# An antibody Fv against a DUF192 domain, residue by residue

The surface this antibody covers is a patch of strands and adjoining loops on a DUF192 domain-containing protein from Acidimicrobiales. It offers a mix of charged side chains, hydrophobic groups and exposed backbone.

Target sequence: MALVPWLVRNGDVLASVETAATHRERRRGLIGRDPLDGVLRMRARSVHTFGMRVPIDVVTCVPTGASGYRVARVLTVVPRRVTRPSLTASVVFEAEAGSFRRWDVRAGDRLEVRGDD

Starting Fv: VH: EVQLQESGPSLVKPSQTLSLTCSVTGDSIEKREQSWIRKFPGNKLEYMGYIIRDEPLHYHPSLKSRISITRDTSKNQHYLQLSSVTTEDTATYYCANGPYKYWGEGTLVTVSA VL: DIVLTQSPATLSVTPGDSVSLSCRASQSISDNLHWYQQKSHESPRLLIKYANELESGIPSRFSGSGSGTDFTLSINSVETEDFGMYFCQQSSTNTRTFGGGTKLEIK

Predicted starting complex, target first:
Amino acid sequence: MALVPWLVRNGDVLASVETAATHRERRRGLIGRDPLDGVLRMRARSVHTFGMRVPIDVVTCVPTGASGYRVARVLTVVPRRVTRPSLTASVVFEAEAGSFRRWDVRAGDRLEVRGDD
Amino acid sequence: EVQLQESGPSLVKPSQTLSLTCSVTGDSIEKREQSWIRKFPGNKLEYMGYIIRDEPLHYHPSLKSRISITRDTSKNQHYLQLSSVTTEDTATYYCANGPYKYWGEGTLVTVSA
Amino acid sequence: DIVLTQSPATLSVTPGDSVSLSCRASQSISDNLHWYQQKSHESPRLLIKYANELESGIPSRFSGSGSGTDFTLSINSVETEDFGMYFCQQSSTNTRTFGGGTKLEIK
């Protein structure tokens, strides 16, 4: 069985990671997915919630290499919204509302995805 | 305050399996990465591998066929097993919690006939 | 594996001197470079993470700089407690690696 990537902060394991790799997956995000126990990673500078029924949590990040990230913003986005595009943050993690607060993720935090290879 | 302590044999014969225990106090290991590092004679350090959520996420390629890192969250311990040891495995072994910050005191393991 | 080359191997100084220790990576590691101090008979202690972020509890005379392949640990006005080994370590790849170390010793 292939390894499952993990979102890690300074040795703290936060969640499993799924990656939206295709254009369709990035466009859909969390739309129509079963409840997510982890986070959804995608290359994006903006997130939309059209088609969502509940709020989601969004963390926008500036990549710091192949598997590292610096958190730029932590948001909860209600349905039917689009976030303002970022000039520098090109990766997004989406999760069930409340997840990043529970993990105490803050702007400036260093995140890593381990097991991606 | 988080404290780690290695325990196990200080002398192991060639071809045997080296088994070490890391006991952690001051915080739970459940949501942390656990790792093992060793320091050879001559001050060379090697990051042996690390485990997340009972899954060995990465082992050093040179050790992959003979290393196992496991844990028991109910005892707040994690473990190193290194099979088929040779004298080249003589080193001070450190356990760590998180990738960079909390290290044990280290335990010297000598592999000798 | 990514090779980290530390120089010099040994640096002899008098307390009060300011020094710089070099770590060079065989390929770009962005800012995924960390610095440790290890004194005799002690475990390594994290000083700097991510090239330039001073770890909590570490004196401000320590600082780090660099990105990509060239990194520097600086100690402003060395104190007697600073003598020992210094290692860099990269976390850019899954196989984490250490440099060979620099020994800081009293002249």
């Amino acid at each position: 069985m292939a390894l499952v990537p993990w979102l890690v902060r300074n040795g703290d394991v936060l969640a499993s990671v799924e990656t939206a790799a295709t254009h369709r997956e990035r466009r859909r995000g969390l739309i129509g997915r079963d409840p997510l126990d982890g986070v959804l990673r995608m290359r994006a500078r903006s997130v939309h919630t059209f088609g969502m029924r509940v709020p989601i949590d969004v963390v926008t990040c500036v990549p710091t290499g192949a598997s590292g990230y610096r958190v730029a913003r932590v948001l909860t986005v209600v349905p039917r919204r689009v976030t303002r595009p970022s000039l520098t943050a090109s990766v997004v993690f989406e999760a069930e509302a409340g997840s990043f607060r529970r993990w105490d993720v803050r702007a400036g935090d260093r995140l890593e995805v381990r097991g991606d290879d | 305050e988080v404290q780690l302590q290695e325990s196990g044999p200080s002398l192991v014969k060639p071809s045997q399996t080296l088994s070490l225990t890391c006991s952690v106090t001051g915080d739970s290991i459940e949501k942390r990465e656990q790792s093992w590092i060793r320091k050879f004679p001559g001050n060379k350090l090697e990051y042996m591998g690390y485990i997340i959520r009972d899954e060995p996420l990465h082992y050093h390629p040179s050790l992959k066929s003979r290393i196992s890192i496991t844990r028991d969250t109910s005892k707040n311990q994690h473990y190193l097993q290194l099979s088929s040891v040779t004298t080249e495995d003589t080193a001070t072994y450190y356990c760590a919690n998180g990738p960079y910050k909390y290290w044990g005191e280290g335990t010297l393991v000598t592999v000798s006939a | 594996d990514i090779v980290l080359t530390q120089s010099p191997a040994t640096l002899s100084v008098t307390p009060g001197d300011s020094v710089s220790l070099s770590c060079r990576a065989s390929q770009s590691i962005s800012d995924n470079l960390h610095w440790y101090q290890q004194k005799s008979h002690e475990s390594p202690r994290l000083l700097i993470k991510y090239a330039n972020e001073l770890e909590s509890g570490i004196p401000s005379r320590f600082s780090g700089s660099g990105s990509g392949t060239d990194f520097t640990l600086s100690i402003n006005s060395v104190e007697t407690e600073d003598f020992g080994m210094y290692f860099c370590q990269q976390s850019s790849t899954n196989t984490r690696t250490f440099g060979g170390g620099t020994k800081l010793e009293i002249k």

All structures here come from a model, and all effects on binding are computed from them rather than measured. HC and LC mark the binder's heavy and light chains, each numbered sequentially. Every design is built on the baseline, the best design so far, and compared with it.

## Around the target's N-terminal stretch

In the starting Fv, HC P99 rests against target N10 and G11. LC Y50 lies against target R110 and hydrogen-bonds to E112, while LC E53 forms a salt bridge with that arginine. Would HC P99T with LC Y50S/E53D give a better binder?

Result: No, a far worse one is predicted. The model cannot place it reliably. Both shorter LC side chains may fall short of their partners, though the loss of proline's rigidity could also matter.

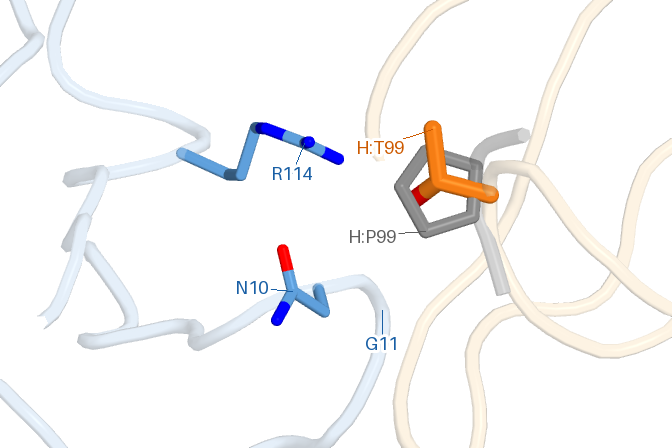
HC P99T beside target N10, G11 and R114, with the old side chain gray, the new one orange and target residues blue. Each close-up shows one of several predicted models, with close polar atoms joined by dashes; the text counts only contacts that most of the models share.

HC R32 pairs with target D12, and LC N94 grazes target R114, G115 and D117. Does HC R32Q with LC N94R strengthen binding?

Result: No, predicted binding gets much weaker. No dependable complex emerges. Removing a salt bridge and putting a positive charge near target R114 are both plausible causes.

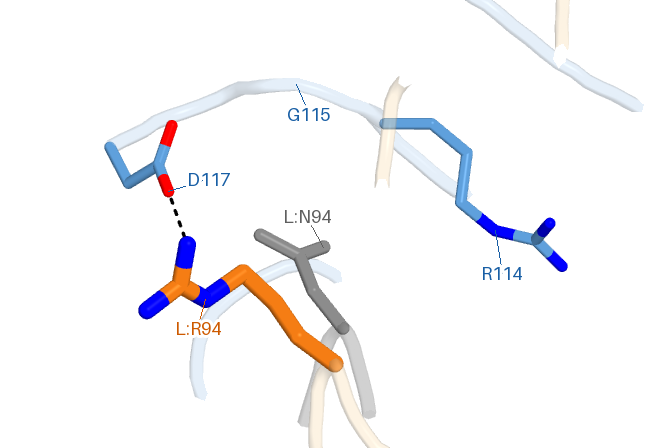
LC N94R beside target R114, G115 and D117.

Consider HC R32K/E55Q, which changes the same partner of target D12 and a glutamate that only brushes target W6. Does it raise, lower or preserve binding?

Result: It raises predicted binding greatly and becomes the baseline. HC K32 keeps the salt bridge, while HC Q55 settles against target L3 and V4 and hydrogen-bonds to the V4 backbone. A neutral amide may suit this hydrophobic stretch better than an acid, but neither substitution is tested alone.

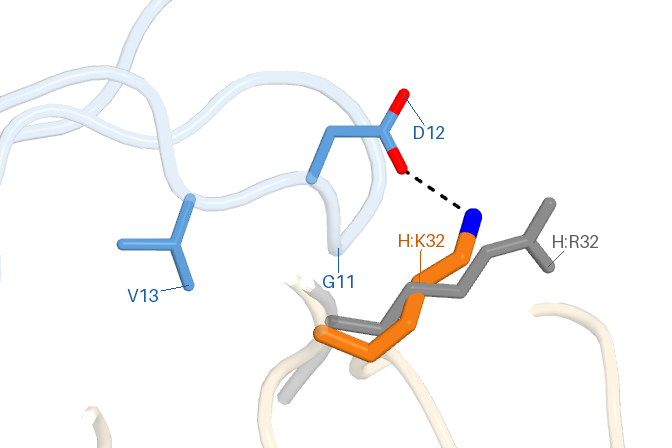
HC R32K beside target G11, D12 and V13.

HC E33 makes a backbone-to-backbone hydrogen bond with target G11. Is HC E33V positive, negative or null for affinity?

Result: Most likely null, by the prediction. Valine keeps the bond, which needs no particular side chain, and adds packing against target G11. Elsewhere, HC L57 loses contact with target W6. The baseline stays.

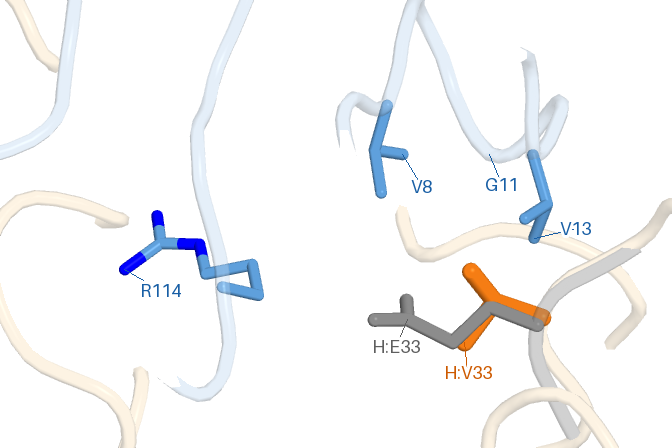
HC E33V beside target V8, G11, V13 and R114.

HC Q55 holds target L3 and V4, and HC P99 sits against target G11. What is HC Q55I/P99Y likely to do to binding?

Result: The model expects it to diminish binding. HC Y99 contacts target N10 and G11 and gains a backbone bond to N10, but HC I55 only skims target A2 and L3. The HC L57 contact with target W6 and the HC Y100 bond to target E112 also go. Isoleucine cannot make glutamine's side-chain hydrogen bond, which may be part of the cost.

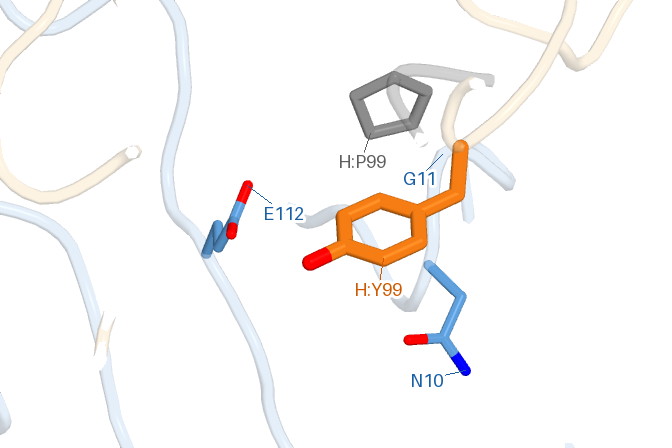
HC P99Y beside target N10, G11 and E112.

## The charged strand: target R110, E112 and R114

LC S91 hydrogen-bonds to target R114 through its backbone. What does LC S91T do to affinity?

Result: It leaves predicted affinity about unchanged and is not kept. Threonine preserves the backbone bond. HC Y100 switches its hydrogen bond from target E112 to N10, and HC L57 and P99 lose some packing, which suggests those contacts have some give.

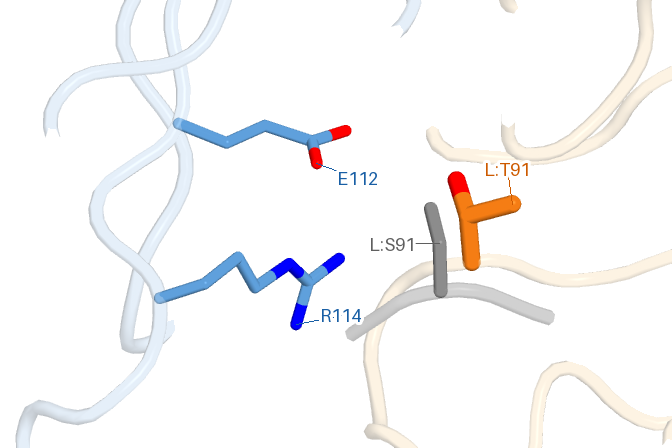
LC S91T beside target E112 and R114.

In the baseline, HC E33 bonds to the backbone of target G11, HC Y100 to target E112, and LC N94 to the backbone of target D116. Would HC E33V/Y100L with LC N94T make a better binder?

Result: No, a worse one is predicted. HC V33 keeps its bond and nestles against target V8, G11 and R114, but HC L100 and LC T94 find no lasting partner. LC Y50 also loses its bond to target E112. Since HC E33V alone is neutral, the other two substitutions are the likelier causes.

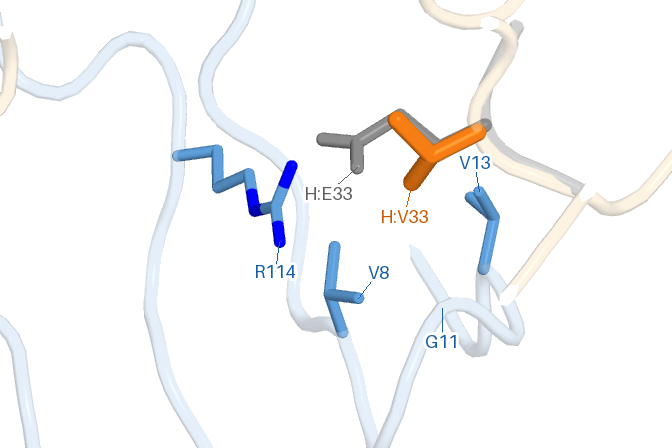
HC E33V amid target V8, G11, V13 and R114.

Each chain has a tyrosine against an arginine: HC Y50 on target R114, and LC Y50 on target R110, with a hydrogen bond to E112. Does HC Y50S with LC Y50D strengthen binding?

Result: No, computed binding gets weaker. HC S50 hydrogen-bonds to target R114, and LC D50 forms a salt bridge with target R110. Neighbors rearrange, with new salt bridges from HC E33 and LC R96 but lost bonds from HC Y100, LC E53 and LC S91. The new polar contacts may not repay the loss of broad aromatic rings against the arginines.

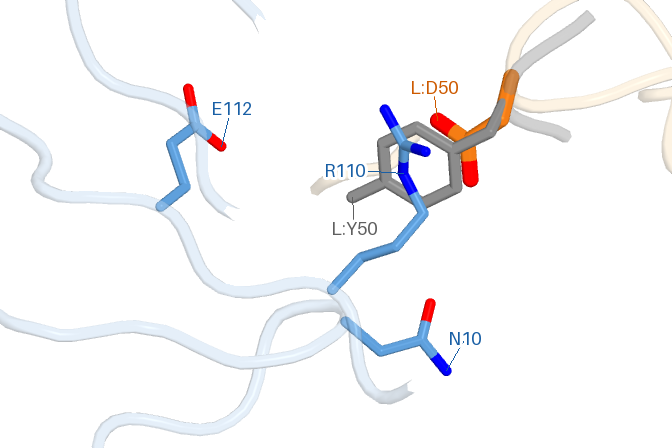
LC Y50D beside target N10, R110 and E112.

Consider LC S91K, at the serine whose backbone bonds to target R114. Does it raise, lower or preserve binding?

Result: It lowers predicted binding. That bond survives and some contacts appear elsewhere, but HC E33 loses its bond to target G11 and HC Y100 its bond to target E112. Since threonine is tolerated, lysine's length or its positive charge near the arginine is the probable trouble.

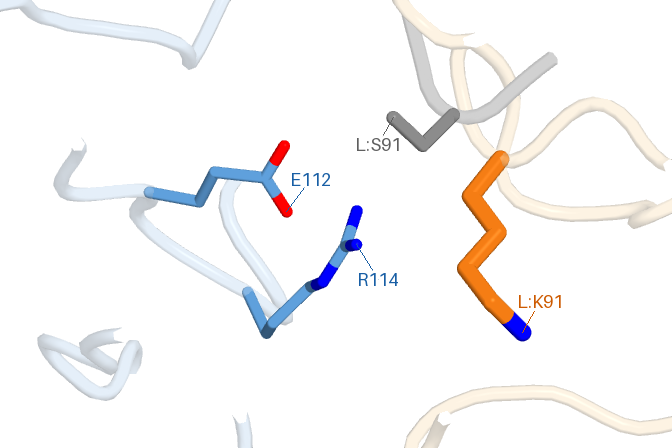
LC S91K beside target E112 and R114.

HC P99 touches target G11, HC Y100 bonds to target E112, and LC D31 pairs with target R110. Is HC P99I/Y100R with LC D31R positive, negative or null for affinity?

Result: Strongly negative, in the prediction. The binding arrangement becomes uncertain. LC D31R plausibly turns attraction to target R110 into repulsion, although the reshaped CDR-H3 may contribute too.

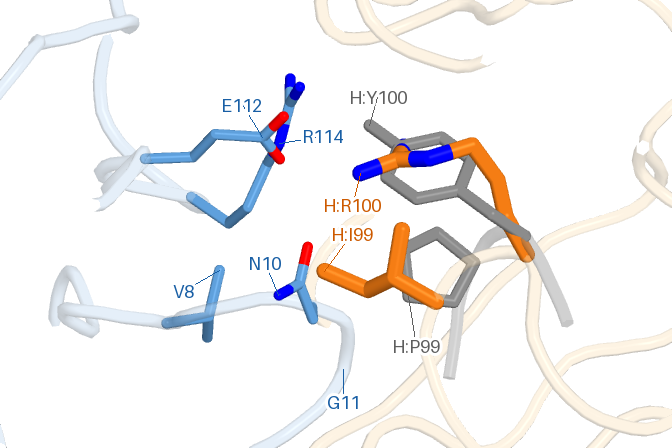
HC P99I/Y100R overlaid on the baseline pose, near target V8, N10, G11, E112 and R114.

## The target's T64 loop and W6 patch

LC S30 makes only glancing contact with target T64 and G65. What is LC S30R likely to do to binding?

Result: It is expected to diminish binding sharply. There is no reliable structure to explain why. This lone substitution suggests that even a lightly engaged position can be a poor place for a long, positive side chain.

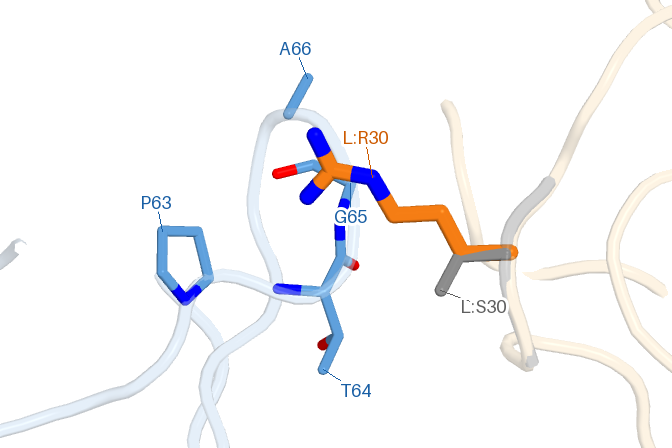
LC S30R overlaid on the baseline pose, near target P63, T64, G65 and A66.

HC Y50 leans on target R114, and HC L57 lies across target W6, R114 and G115. What does HC Y50H/L57F do to affinity?

Result: It lowers predicted affinity greatly. Both new residues keep the old partners, with HC H50 adding a hydrogen bond to target R114 and HC F57 reaching target V4. However, HC Y100 and LC Y50 both release target E112, and HC P99 leaves target G11. The new rings may shift the wider interface, though the contacts do not clearly explain so large a drop.

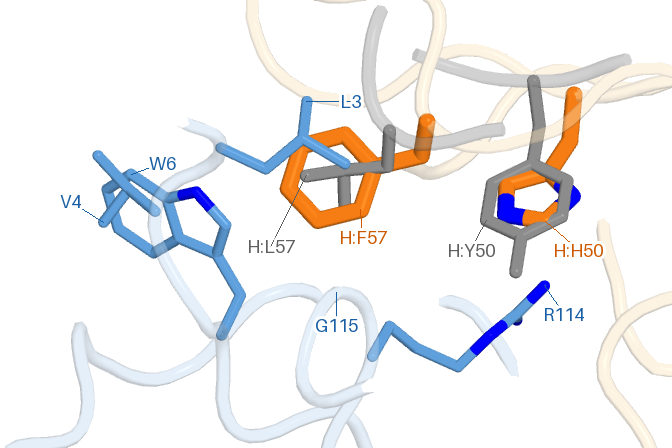
HC Y50H/L57F beside target L3, V4, W6, R114 and G115.

The backbone of LC S92 hydrogen-bonds to target S67. Would LC S92D give a better binder?

Result: Yes, a better binder is predicted, and it becomes the baseline. Aspartate retains that bond, fits against target A66 and hydrogen-bonds to its backbone. A short carboxylate is a good acceptor for a loop's exposed backbone NH, which probably explains the gain.

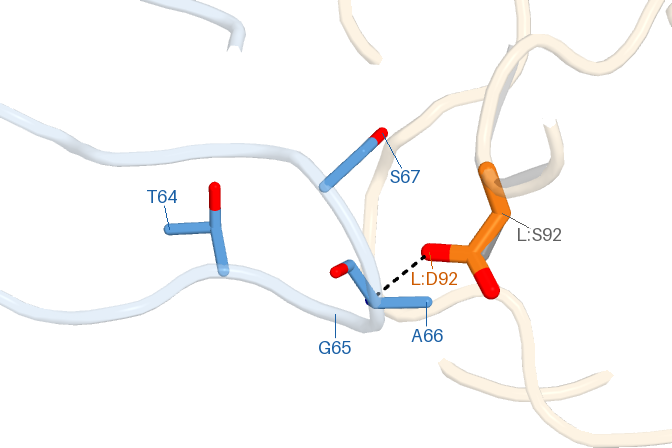
LC S92D beside target T64, G65, A66 and S67.

LC D92 now grips target A66 and S67. HC L57 still covers target W6, R114 and G115, and HC Y100 bonds to target E112. Does HC L57V/Y100A with LC D92T strengthen binding?

Result: No, modelled binding gets far weaker. The Fv has no convincing placement. Trimming two HC side chains while removing the carboxylate may loosen several parts of the interface at once.

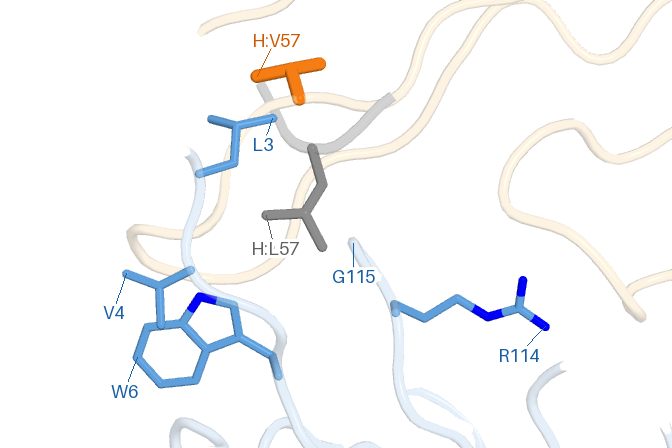
HC L57V overlaid on the baseline pose, near target L3, V4, W6, R114 and G115.

Consider LC D31W/N32L, which replaces a salt bridge to target R110 and a hydrogen bond to the backbone of target T64. Does it raise, lower or preserve binding?

Result: It lowers predicted binding. LC W31 spreads over target T64, G68, Y69 and R110 and bonds to T64, while LC L32 meets target E112. LC Y50 and N52 gain contacts, but HC E33 loses its bond to target G11 and HC Y50 its packing on target R114. Hydrophobic bulk seems a poor trade for polar partners beside these charges.

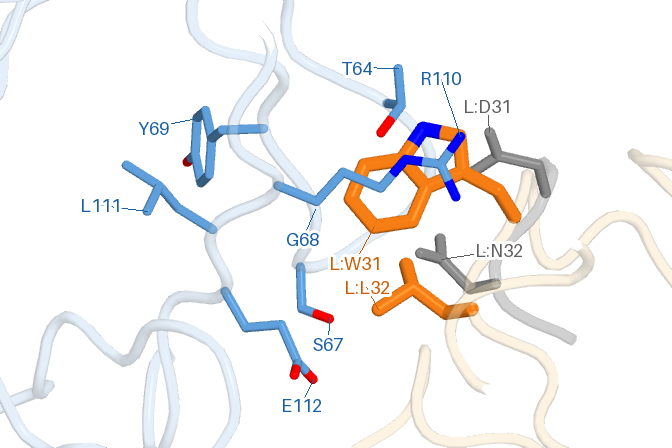
LC D31W/N32L beside target T64, G68, Y69, R110 and E112.

## CDR-L3 and the two CDR2 loops

HC H58 has no consistent target contact, LC E53 pairs with target R110, and LC N94 now bonds to the backbone of target G115. Is HC H58G with LC E53T/N94D positive, negative or null for affinity?

Result: Positive, by the prediction, and all three substitutions join the baseline. LC D94 keeps the backbone bond and adds packing and a salt bridge with target R114. Neither HC G58 nor LC T53 holds the target, so a bridge to target R110 is given up. The new charge pair is an appealing explanation, but its share is not isolated.

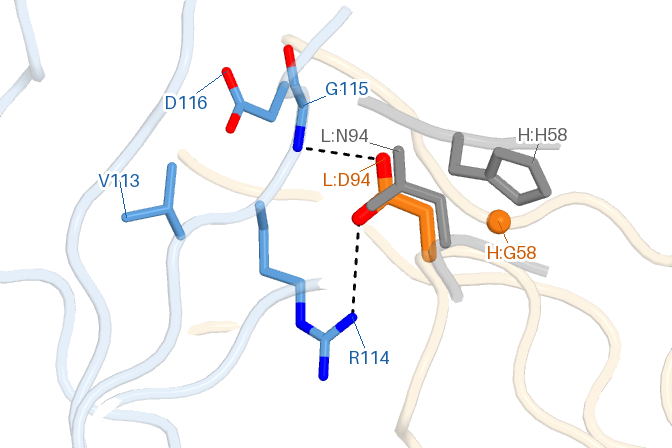
LC N94D and HC H58G with target V113, R114, G115 and D116.

HC I52 is tucked against target W6, V13 and R114, and framework residue LC K49 just reaches target N10. LC Y50 engages target R110 and E112. What is HC I52A with LC K49M/Y50E likely to do to binding?

Result: It is predicted to diminish binding severely. No trustworthy pose remains to inspect. Losing both the isoleucine's hydrophobic packing and the tyrosine's ring is a reasonable explanation, while the framework change's role is unknown.

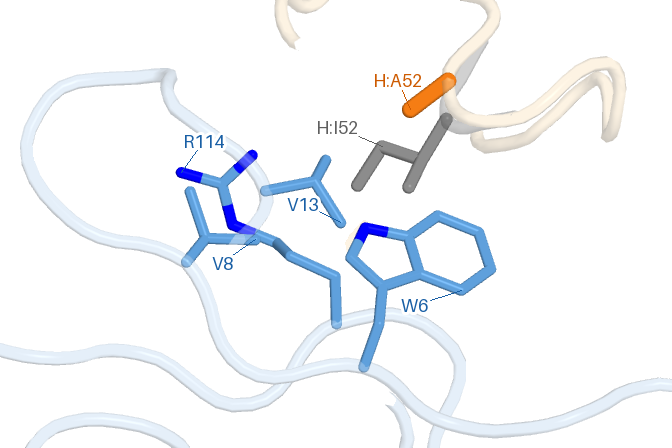
HC I52A beside target W6, V8, V13 and R114.

## The interface as a whole

The best design carries HC R32K/E55Q/H58G and LC E53T/S92D/N94D. Its interface is modelled confidently, and it is predicted to bind far better than the starting Fv.

Final Fv: VH: EVQLQESGPSLVKPSQTLSLTCSVTGDSIEKKEQSWIRKFPGNKLEYMGYIIRDQPLGYHPSLKSRISITRDTSKNQHYLQLSSVTTEDTATYYCANGPYKYWGEGTLVTVSA VL: DIVLTQSPATLSVTPGDSVSLSCRASQSISDNLHWYQQKSHESPRLLIKYANTLESGIPSRFSGSGSGTDFTLSINSVETEDFGMYFCQQSDTDTRTFGGGTKLEIK

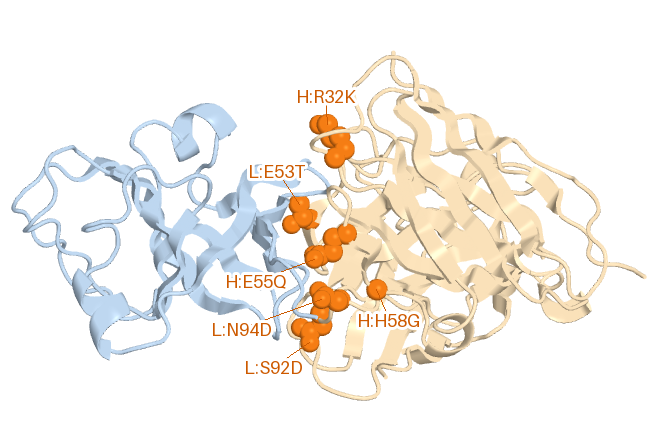
The final complex, with the target pale blue, the binder pale orange and side chains that differ from the start as orange spheres.

Along the target's N-terminal stretch, the predictions favor backbone pairing through HC K31 and E33, a positive residue at HC 32 facing target D12, and glutamine at HC 55 for the backbone of target V4. Aliphatic side chains at HC 52 and 57 supply packing.

On the light chain, they favor aspartates at 31, 92 and 94, facing target R110, the A66 backbone and R114 respectively. They also support a polar residue at LC 32, small ones at LC 30 and 91, and tyrosines at HC 50, HC 100 and LC 50. Of all these preferences, only those at LC 30, 91 and 92 rest on single substitutions.

The predictions argue against long, positive side chains in CDR-L1 and CDR-L3, and against trading the tyrosines for smaller residues. They also caution against adding bulk merely to touch more of the target, since local gains repeatedly come with losses elsewhere.